Student: The target is a HigA2-like helix-turn-helix domain-containing protein from Cyanophyceae.

Target sequence: MNQDINFCPGSGNIFEDLGFENADEMLAKAELTRQINLIIQQRQLTDEEISQLLSIEPSQVIELEKGKLLRFSTDDLIRFLKALGKDVEIVVKNTSSISGKLTVTDTESNVMVS

Starting minibinder: SSMRERLVAMLEKRLAEAEAKGDESADGKLLKKYIKTLIKFVEQGQEKLLKSDEEINLGKLGMYVIDAFKNPKLRKTAEEIIEQIRRIIAESQ

Backbone model:
């Protein structure tokens, strides 16, 4: 197998390898949720602050923090990122494949200063 | 099934190797979480995880995979494990 050494969410999709439908969507949602949780951790937001900022119930805050991303739509996760102060850019490209793919990339460093 | 059993056996061998190294750094802990999450995923099966409220779920699997592939010290090992998974799946078809 000839894989690039640089990780990209669309190049190593475990969900596809395990035969899940909508594997690219599932990995994209995992990346969106990971970024949301990093912001929450970096800003040391309380559950009450998260509930107010994202306009979600306390039980949903728990699910989000636990990474239960299937409880949220992609639209929800995008709105949460915007509420947390991130710009989200959607880029549509032509595909050379039979069907198009969805990817989410982190354009910033994944640094969480300890 | 025999595919599931082979996947678990391979992953448990990888986990034992990681535990034997005794690496208690953040990198070592991430590798063990990555492998443990894969074991749970394979053991529980796709249908159970899609219907489950368990803490370890599809989101956690995705996040650990992303973290392991972004980690320069772990990337090669994480890629090898995925390739072993692909190989076992292909052999079971």
């Amino acid at each position: 197998m000839n894989q690039d050494i640089n990780f990209c969410p669309g190049s190593g999709n475990i969900f596809e390898d395990l035969g899940f439908e909508n594997a690219d969507e599932m990995l994209a949602k995992a990346e969106l949720t990971r970024q949301i949780n990093l912001i929450i951790q970096q800003r040391q937001l309380t559950d009450e602050e998260i509930s107010q900022l994202l306009s979600i119930e306390p039980s949903q805050v728990i699910e989000l923090e636990k990474g239960k991303l299937l409880r949220f739509s992609t639209d929800d996760l995008i709105r949460f990122l915007k509420a947390l102060g991130k710009d989200v850019e959607i880029v549509v490209k032509n595909t050379s494949s039979i069907s198009g793919k969805l990817t989410v990339t982190d354009t910033e460093s994944n640094v969480m200063v300890s | 099934s025999s595919m599931r059993e082979r996947l678990v056996a391979m992953l448990e061998k990888r986990l034992a190797e990681a535990e034997a190294k005794g690496d208690e750094s953040a990198d070592g802990k991430l590798l063990k979480k990555y492998i443990k999450t894969l074991i749970k995923f394979v053991e529980q099966g796709q249908e159970k995880l899609l219907k489950s409220d368990e803490e370890i779920n599809l989101g956690k699997l995705g996040m650990y995979v992303i973290d392991a592939f972004k980690n320069p010290k772990l990337r090669k090992t994480a890629e090898e494990i995925i390739e072993q998974i692909r190989r076992i799946i292909a052999e079971s078809q």

All structures and binding effects here are computed, not measured in a laboratory.

The binder's Ile66 rests against the target's Leu27, Ala30, Glu31 and Arg34. How does glutamate in place of Ile66 alter recognition of the target?

Tutor: Recognition is predicted to worsen. No reliable bound arrangement emerges, but a charge probably suits the nonpolar Leu27 and Ala30 poorly, and Glu31 may repel it. The starting sequence remains the working design.

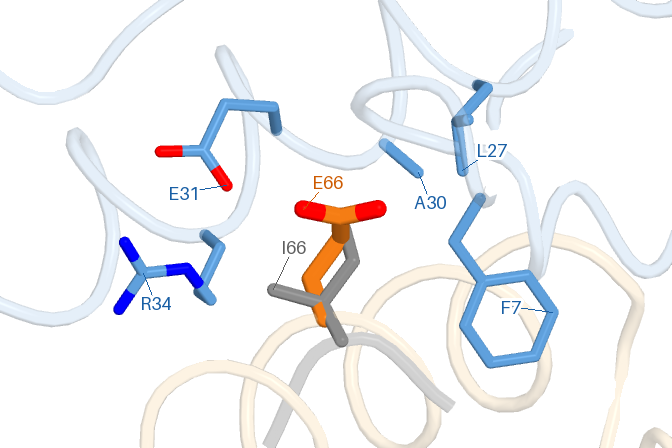
Glutamate in place of Ile66, with the old side chain gray, the new one orange, and target residues including Leu27, Ala30, Glu31 and Arg34 blue. In every panel, a dashed line is a polar contact in that particular model; the text counts only contacts that most of the models share.

Student: The binder's Leu50 grazes the target's Leu70. Is binding enhanced by arginine in place of Leu50?

Tutor: No, predicted binding is essentially unaltered. Arginine only brushes the target's Phe20, so this position seems peripheral enough to accept a charge. Leucine stays.

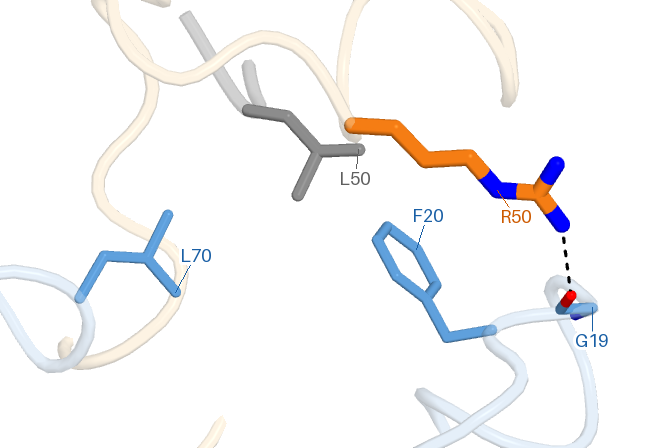
Arginine in place of Leu50, with target residues Gly19, Phe20 and Leu70.

Student: Back to Ile66, against the target helix bearing Leu27 and Ala30. Does alanine in place of Ile66 impair binding?

Tutor: Yes, modelled binding is impaired, and isoleucine stays. The binder's placement becomes uncertain. Since small, neutral alanine loses ground as glutamate does, the site probably needs nonpolar bulk.

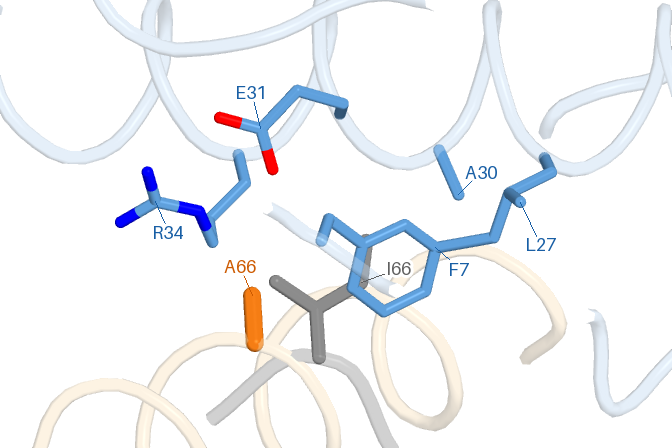
Alanine in place of Ile66, with target residues Leu27, Ala30, Glu31 and Arg34.

Student: The binder's Gly62 lightly touches the target's Phe15 and Ala30. Might a variant with valine in place of Gly62 bind more poorly?

Tutor: No, similar binding is expected. Valine nestles against the target's Phe15, Leu27 and Ala30, but the binder shifts, perhaps offsetting the added contact. Glycine is retained.

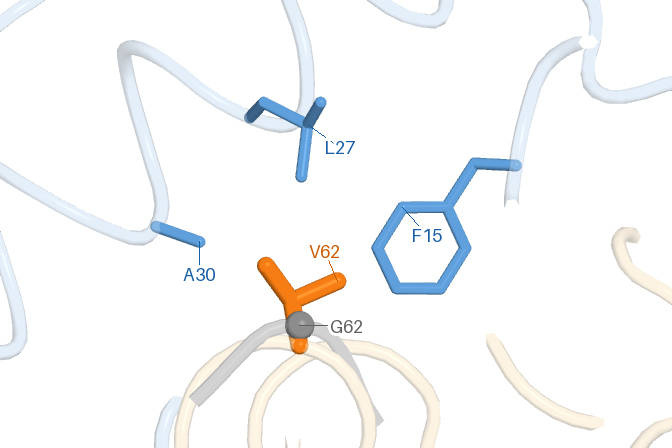
Valine in place of Gly62, with target residues Phe15, Leu27 and Ala30.

Student: The binder's Lys60 lies against the target's Lys66. What's the binding verdict on arginine in place of Lys60?

Tutor: Indifferent, with no real change predicted. Arginine only skims Lys66, suggesting that close packing there matters little. The swap is not kept.

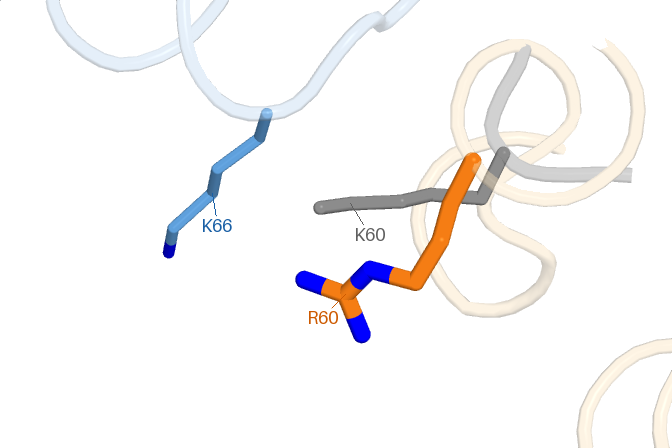
Arginine in place of Lys60, with target residue Lys66.

Student: Arg86, in the binder's fifth helix, leans on the target's Asp17 and forms a salt bridge with it. How does tyrosine in place of Arg86 alter recognition?

Tutor: Predicted recognition worsens, so arginine stays. The complex is too uncertain to show new contacts, but neutral tyrosine cannot replace the charge pairing, which is the likely cost.

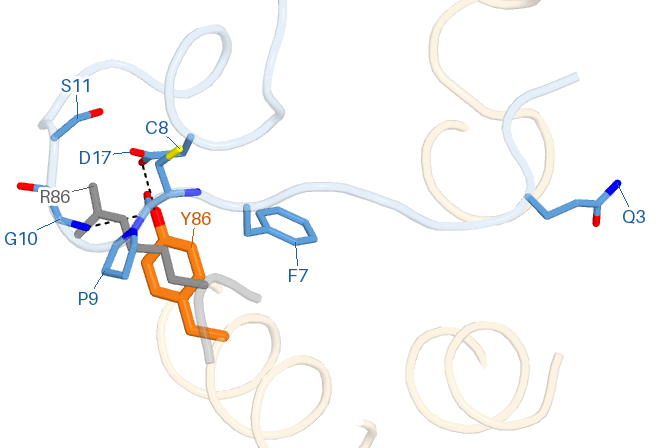
Tyrosine in place of Arg86, with target residues including Ser11 and Asp17.

Student: Ile56 sits in a binder loop and has no consistent target contact. Is binding enhanced by glycine in place of Ile56?

Tutor: Yes, predicted binding is enhanced, and the swap enters the working design. Gly56 brushes the target's Lys66, Gly67 and Lys68, while the binder's Glu54 gains a salt bridge to Lys68. Glycine permits backbone shapes that isoleucine resists, which may let the loop settle closer.

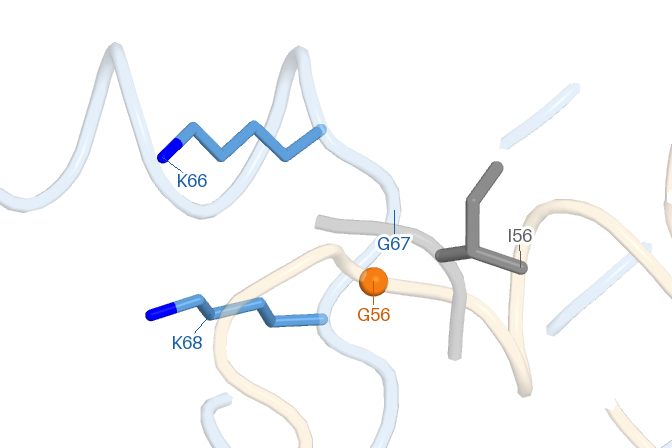
Glycine in place of Ile56, with the old binder laid onto the new pose beside target residues Lys66, Gly67 and Lys68.

Student: Ile82, in the binder's fifth helix, contacts the target's Cys8 and Ile14. Does serine in place of Ile82 impair binding?

Tutor: No, it greatly improves predicted binding and is carried forward. Serine sits against the target's Gly10 and hydrogen bonds to Asp17 and the backbone of Ser11. Elsewhere, the binder's Leu58, Phe69 and Ile85 gain contacts with the target's Leu69, Gly12 and Asp17, respectively. A small hydroxyl side chain probably suits this junction of loop and helix because it satisfies polar groups that isoleucine cannot.

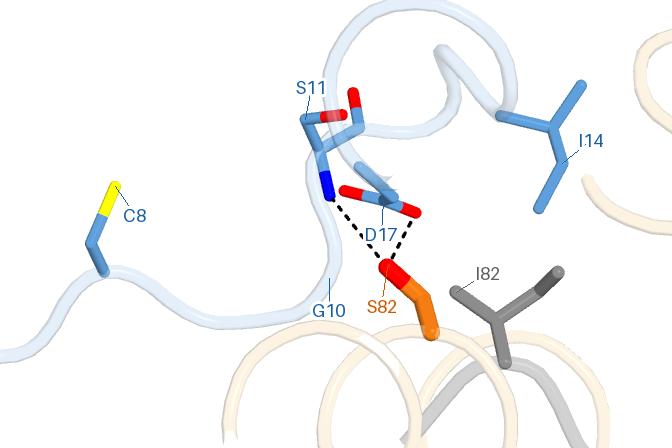
Serine in place of Ile82, with target residues Cys8, Gly10, Ser11, Ile14 and Asp17.

Student: The binder's Val65 meets the target's Ile14. Might alanine in place of Val65 be expected to weaken binding?

Tutor: No, computed binding is similar. Alanine still reaches Ile14, so the extra bulk seems dispensable. The binder's Ile85 gains contact with the target's Leu18, while its Leu58 loses the target's Leu69. Valine remains.

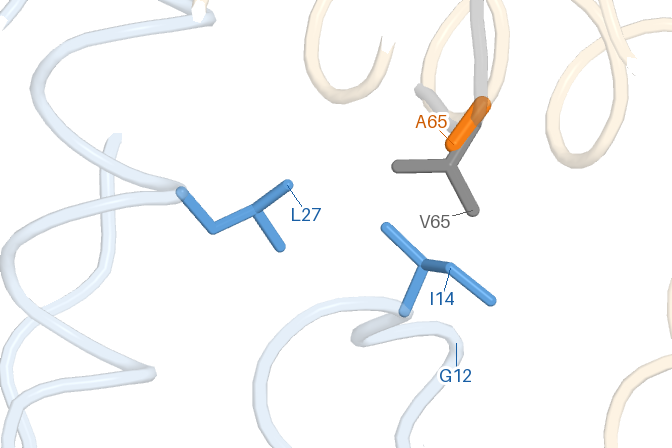
Alanine in place of Val65, with target residues Gly12, Ile14 and Leu27.

Student: Phe41, in the binder's second helix, presses against the target's Leu18 and Phe20. What's the verdict on valine in place of Phe41?

Tutor: Favorable: stronger binding is predicted, and Val41 joins the working design. Valine hardly reaches those two residues, and the binder's Leu58 loses contact with the target's Leu69. The contacts do not explain the gain.

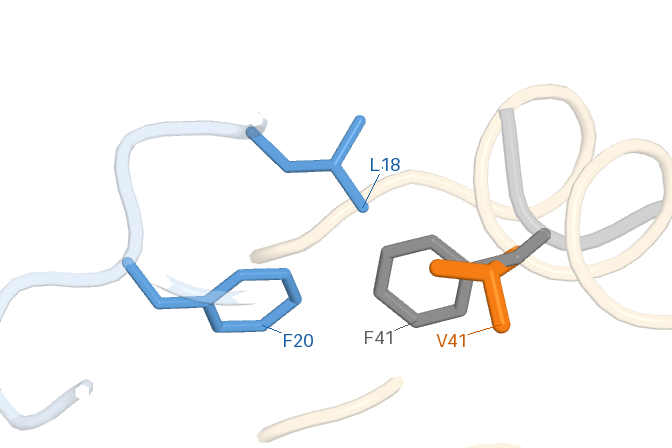
Valine in place of Phe41, with target residues Leu18 and Phe20.

Student: The binder's Ile89 rests on the target's Leu18. How does tyrosine in place of Ile89 alter recognition?

Tutor: Predicted recognition is about the same. Tyrosine contacts the target's Asp17 and Leu18 and hydrogen bonds to the Leu18 backbone, while the binder's Leu38 also reaches Leu18. The new bond may merely replace one to water. Isoleucine stays.

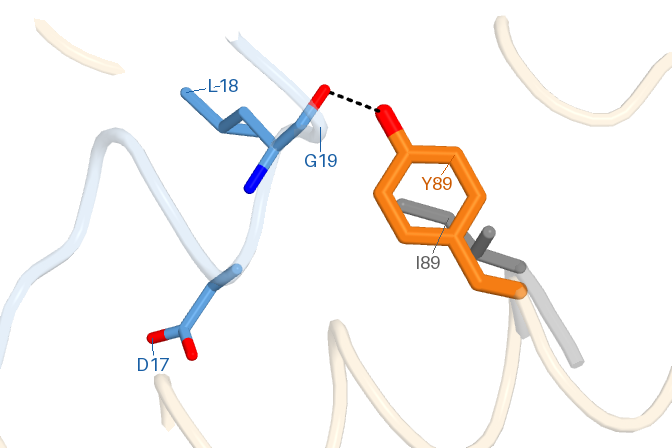
Tyrosine in place of Ile89, with target residues Asp17, Leu18 and Gly19.

Student: The binder's Phe69 now lies against Gly12 in a target loop. Is binding enhanced by tyrosine in place of Phe69?

Tutor: No, modelled binding is essentially unaltered. Tyrosine keeps the Gly12 contact, and its hydroxyl apparently adds little. Phenylalanine is retained.

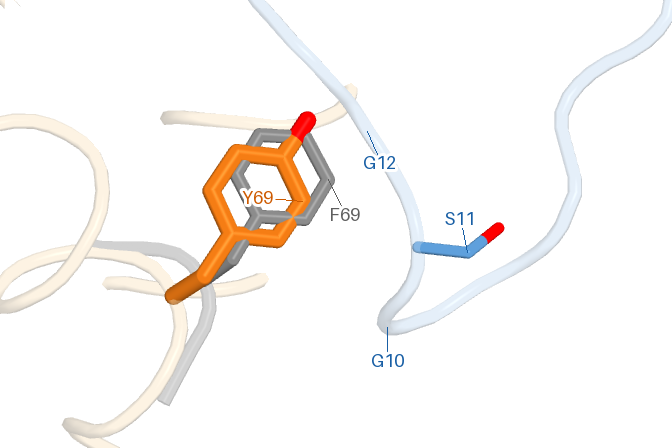
Tyrosine in place of Phe69, with target residues Gly10, Ser11 and Gly12.

Student: In the working design, Lys60 just grazes the target's Lys66 and Gly67. Does tryptophan in place of Lys60 impair binding?

Tutor: Yes, predicted binding is severely impaired, and the swap is dropped. There is no dependable model of the complex. Since flexible arginine is tolerated here, the broad, rigid ring may be what fails to fit.

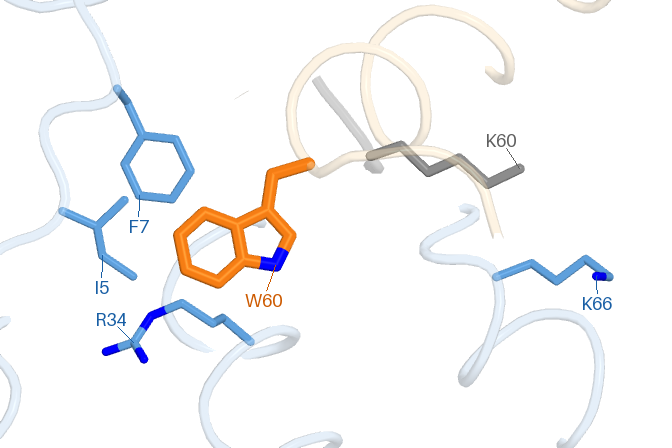
Tryptophan in place of Lys60, with target residues Ile5, Phe7, Arg34 and Lys66.

Student: Starting from that same light contact, might a variant with glutamine in place of Lys60 bind more poorly?

Tutor: No, comparable binding is expected. Glutamine hydrogen bonds to the backbone of the target's Lys66. A flexible polar side chain seems sufficient, charged or not. Lysine stays.

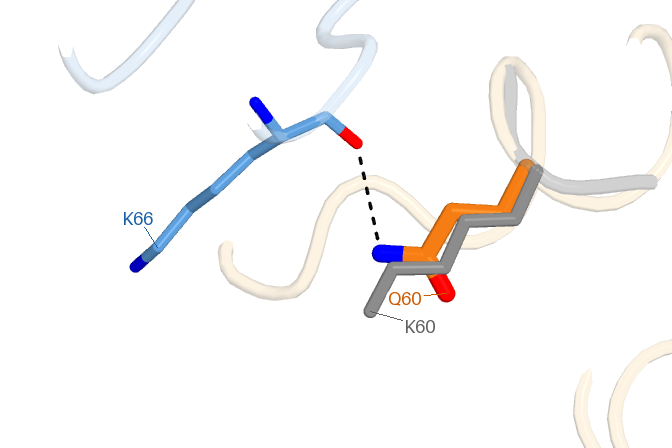
Glutamine in place of Lys60, with target residue Lys66.

Student: The binder's Ile85 sits against the target's Asp17. What's the binding verdict on arginine in place of Ile85?

Tutor: Unfavorable: weaker binding is predicted, so isoleucine remains. Arginine contacts the target's Ile14 and forms a salt bridge with Asp17. The binder also gains a hydrogen bond from Gln46 to the target's Gly19 backbone and a salt bridge from Glu55 to the target's Arg71. However, its Glu54 loses the bridge to Lys68, and its Ile89 loses contact with Leu18. Those losses may outweigh the gains.

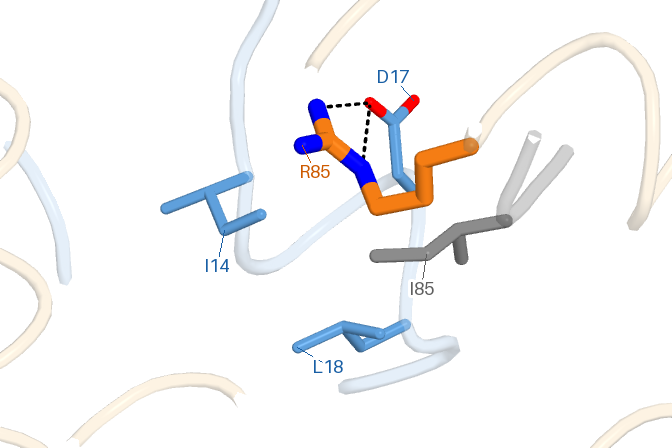
Arginine in place of Ile85, with target residues Ile14, Asp17 and Leu18.

Student: The binder's Gly62 now makes faint contact with the target's Phe15, Leu27 and Ala30. How does histidine in place of Gly62 alter recognition?

Tutor: Predicted recognition worsens sharply, and glycine stays. No trustworthy placement emerges. Space is probably tight here: valine is accommodated with a shift, but a histidine ring may be too large and polar.

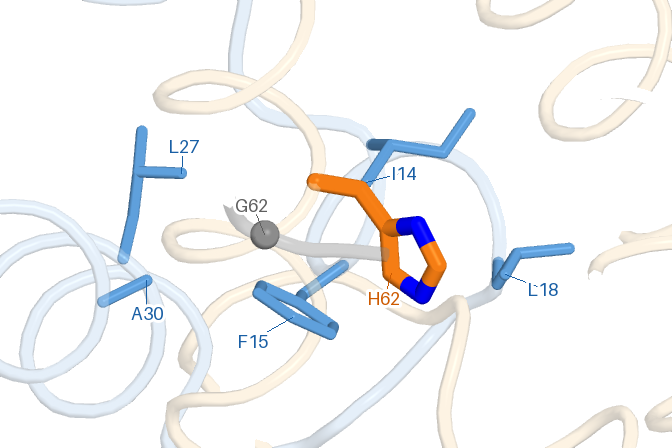
Histidine in place of Gly62, laid onto the earlier design's pose with target residues including Phe15, Leu27 and Ala30.

Student: The binder's Met63 lies along the target's Thr33 and Arg34. Is binding enhanced by tyrosine in place of Met63?

Tutor: No, computed binding is greatly diminished, so methionine is kept. The bound structure is uncertain, but flexible methionine may follow the surface of this target helix in a way a stiff ring cannot.

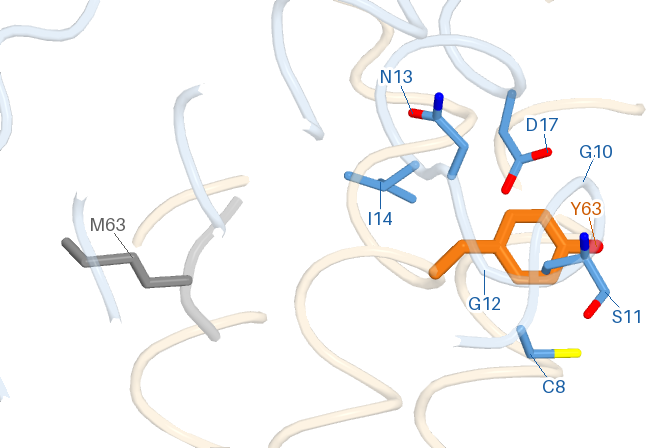
Tyrosine in place of Met63, laid onto the earlier design's pose with target residues including Ser11, Ile14 and Asp17.

Student: Ala26, in the binder's second helix, has no lasting contact with the target. Does serine in place of Ala26 impair binding?

Tutor: No, predicted binding is left intact. Serine makes no consistent contact either, which probably explains the indifference. Alanine stays.

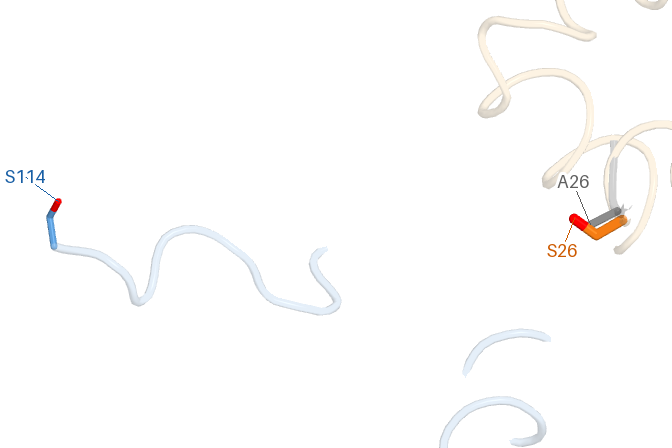
Serine in place of Ala26, with target residue Ser114.

Student: Which variant comes out best overall?

Tutor: The one with valine in place of Phe41, glycine in place of Ile56 and serine in place of Ile82. It is predicted to bind far better than the start, and its interface is modelled with confidence.

Final sequence: SSMRERLVAMLEKRLAEAEAKGDESADGKLLKKYIKTLIKVVEQGQEKLLKSDEEGNLGKLGMYVIDAFKNPKLRKTAEEISEQIRRIIAESQ

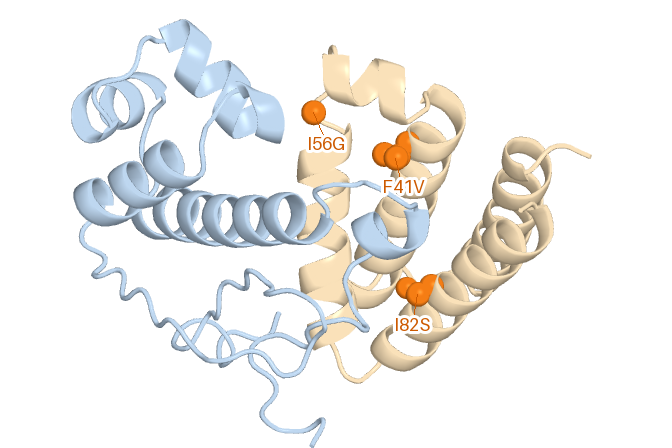
The whole final complex, with the target pale blue, the binder pale orange, and the changed residues Val41, Gly56 and Ser82 as orange spheres.

Student: What does this target want from a binder?

Tutor: The predictions favor a closely fitting nonpolar face on the binder's fourth helix. From it, Leu58 meets the target's Phe20, Met26 and Leu70, Leu61 meets Ile14 and Phe15, Met63 meets Thr33 and Arg34, and Ile66 covers the patch around Leu27 and Ala30. The variants support nonpolar bulk at position 66, a flexible chain at 63 and a small residue at 62, while the roles of Leu58 and Leu61 rest on modelled contacts alone.

Around that face, the predictions favor well-placed polar partners: the binder's Ser82 and Arg86 for the target's Asp17, its Asp67 for Arg34, and its Glu54 for Lys68, apparently helped by glycine at 56. They also prefer valine to phenylalanine at binder position 41.

They argue against shrinking Ile66 or making it acidic, putting bulky rings at binder positions 60, 62 or 63, and giving up the charge of Arg86. They also disfavor arginine at 85, where new salt bridges come with weaker predicted binding, so an added contact has to be weighed against what changes across the whole interface.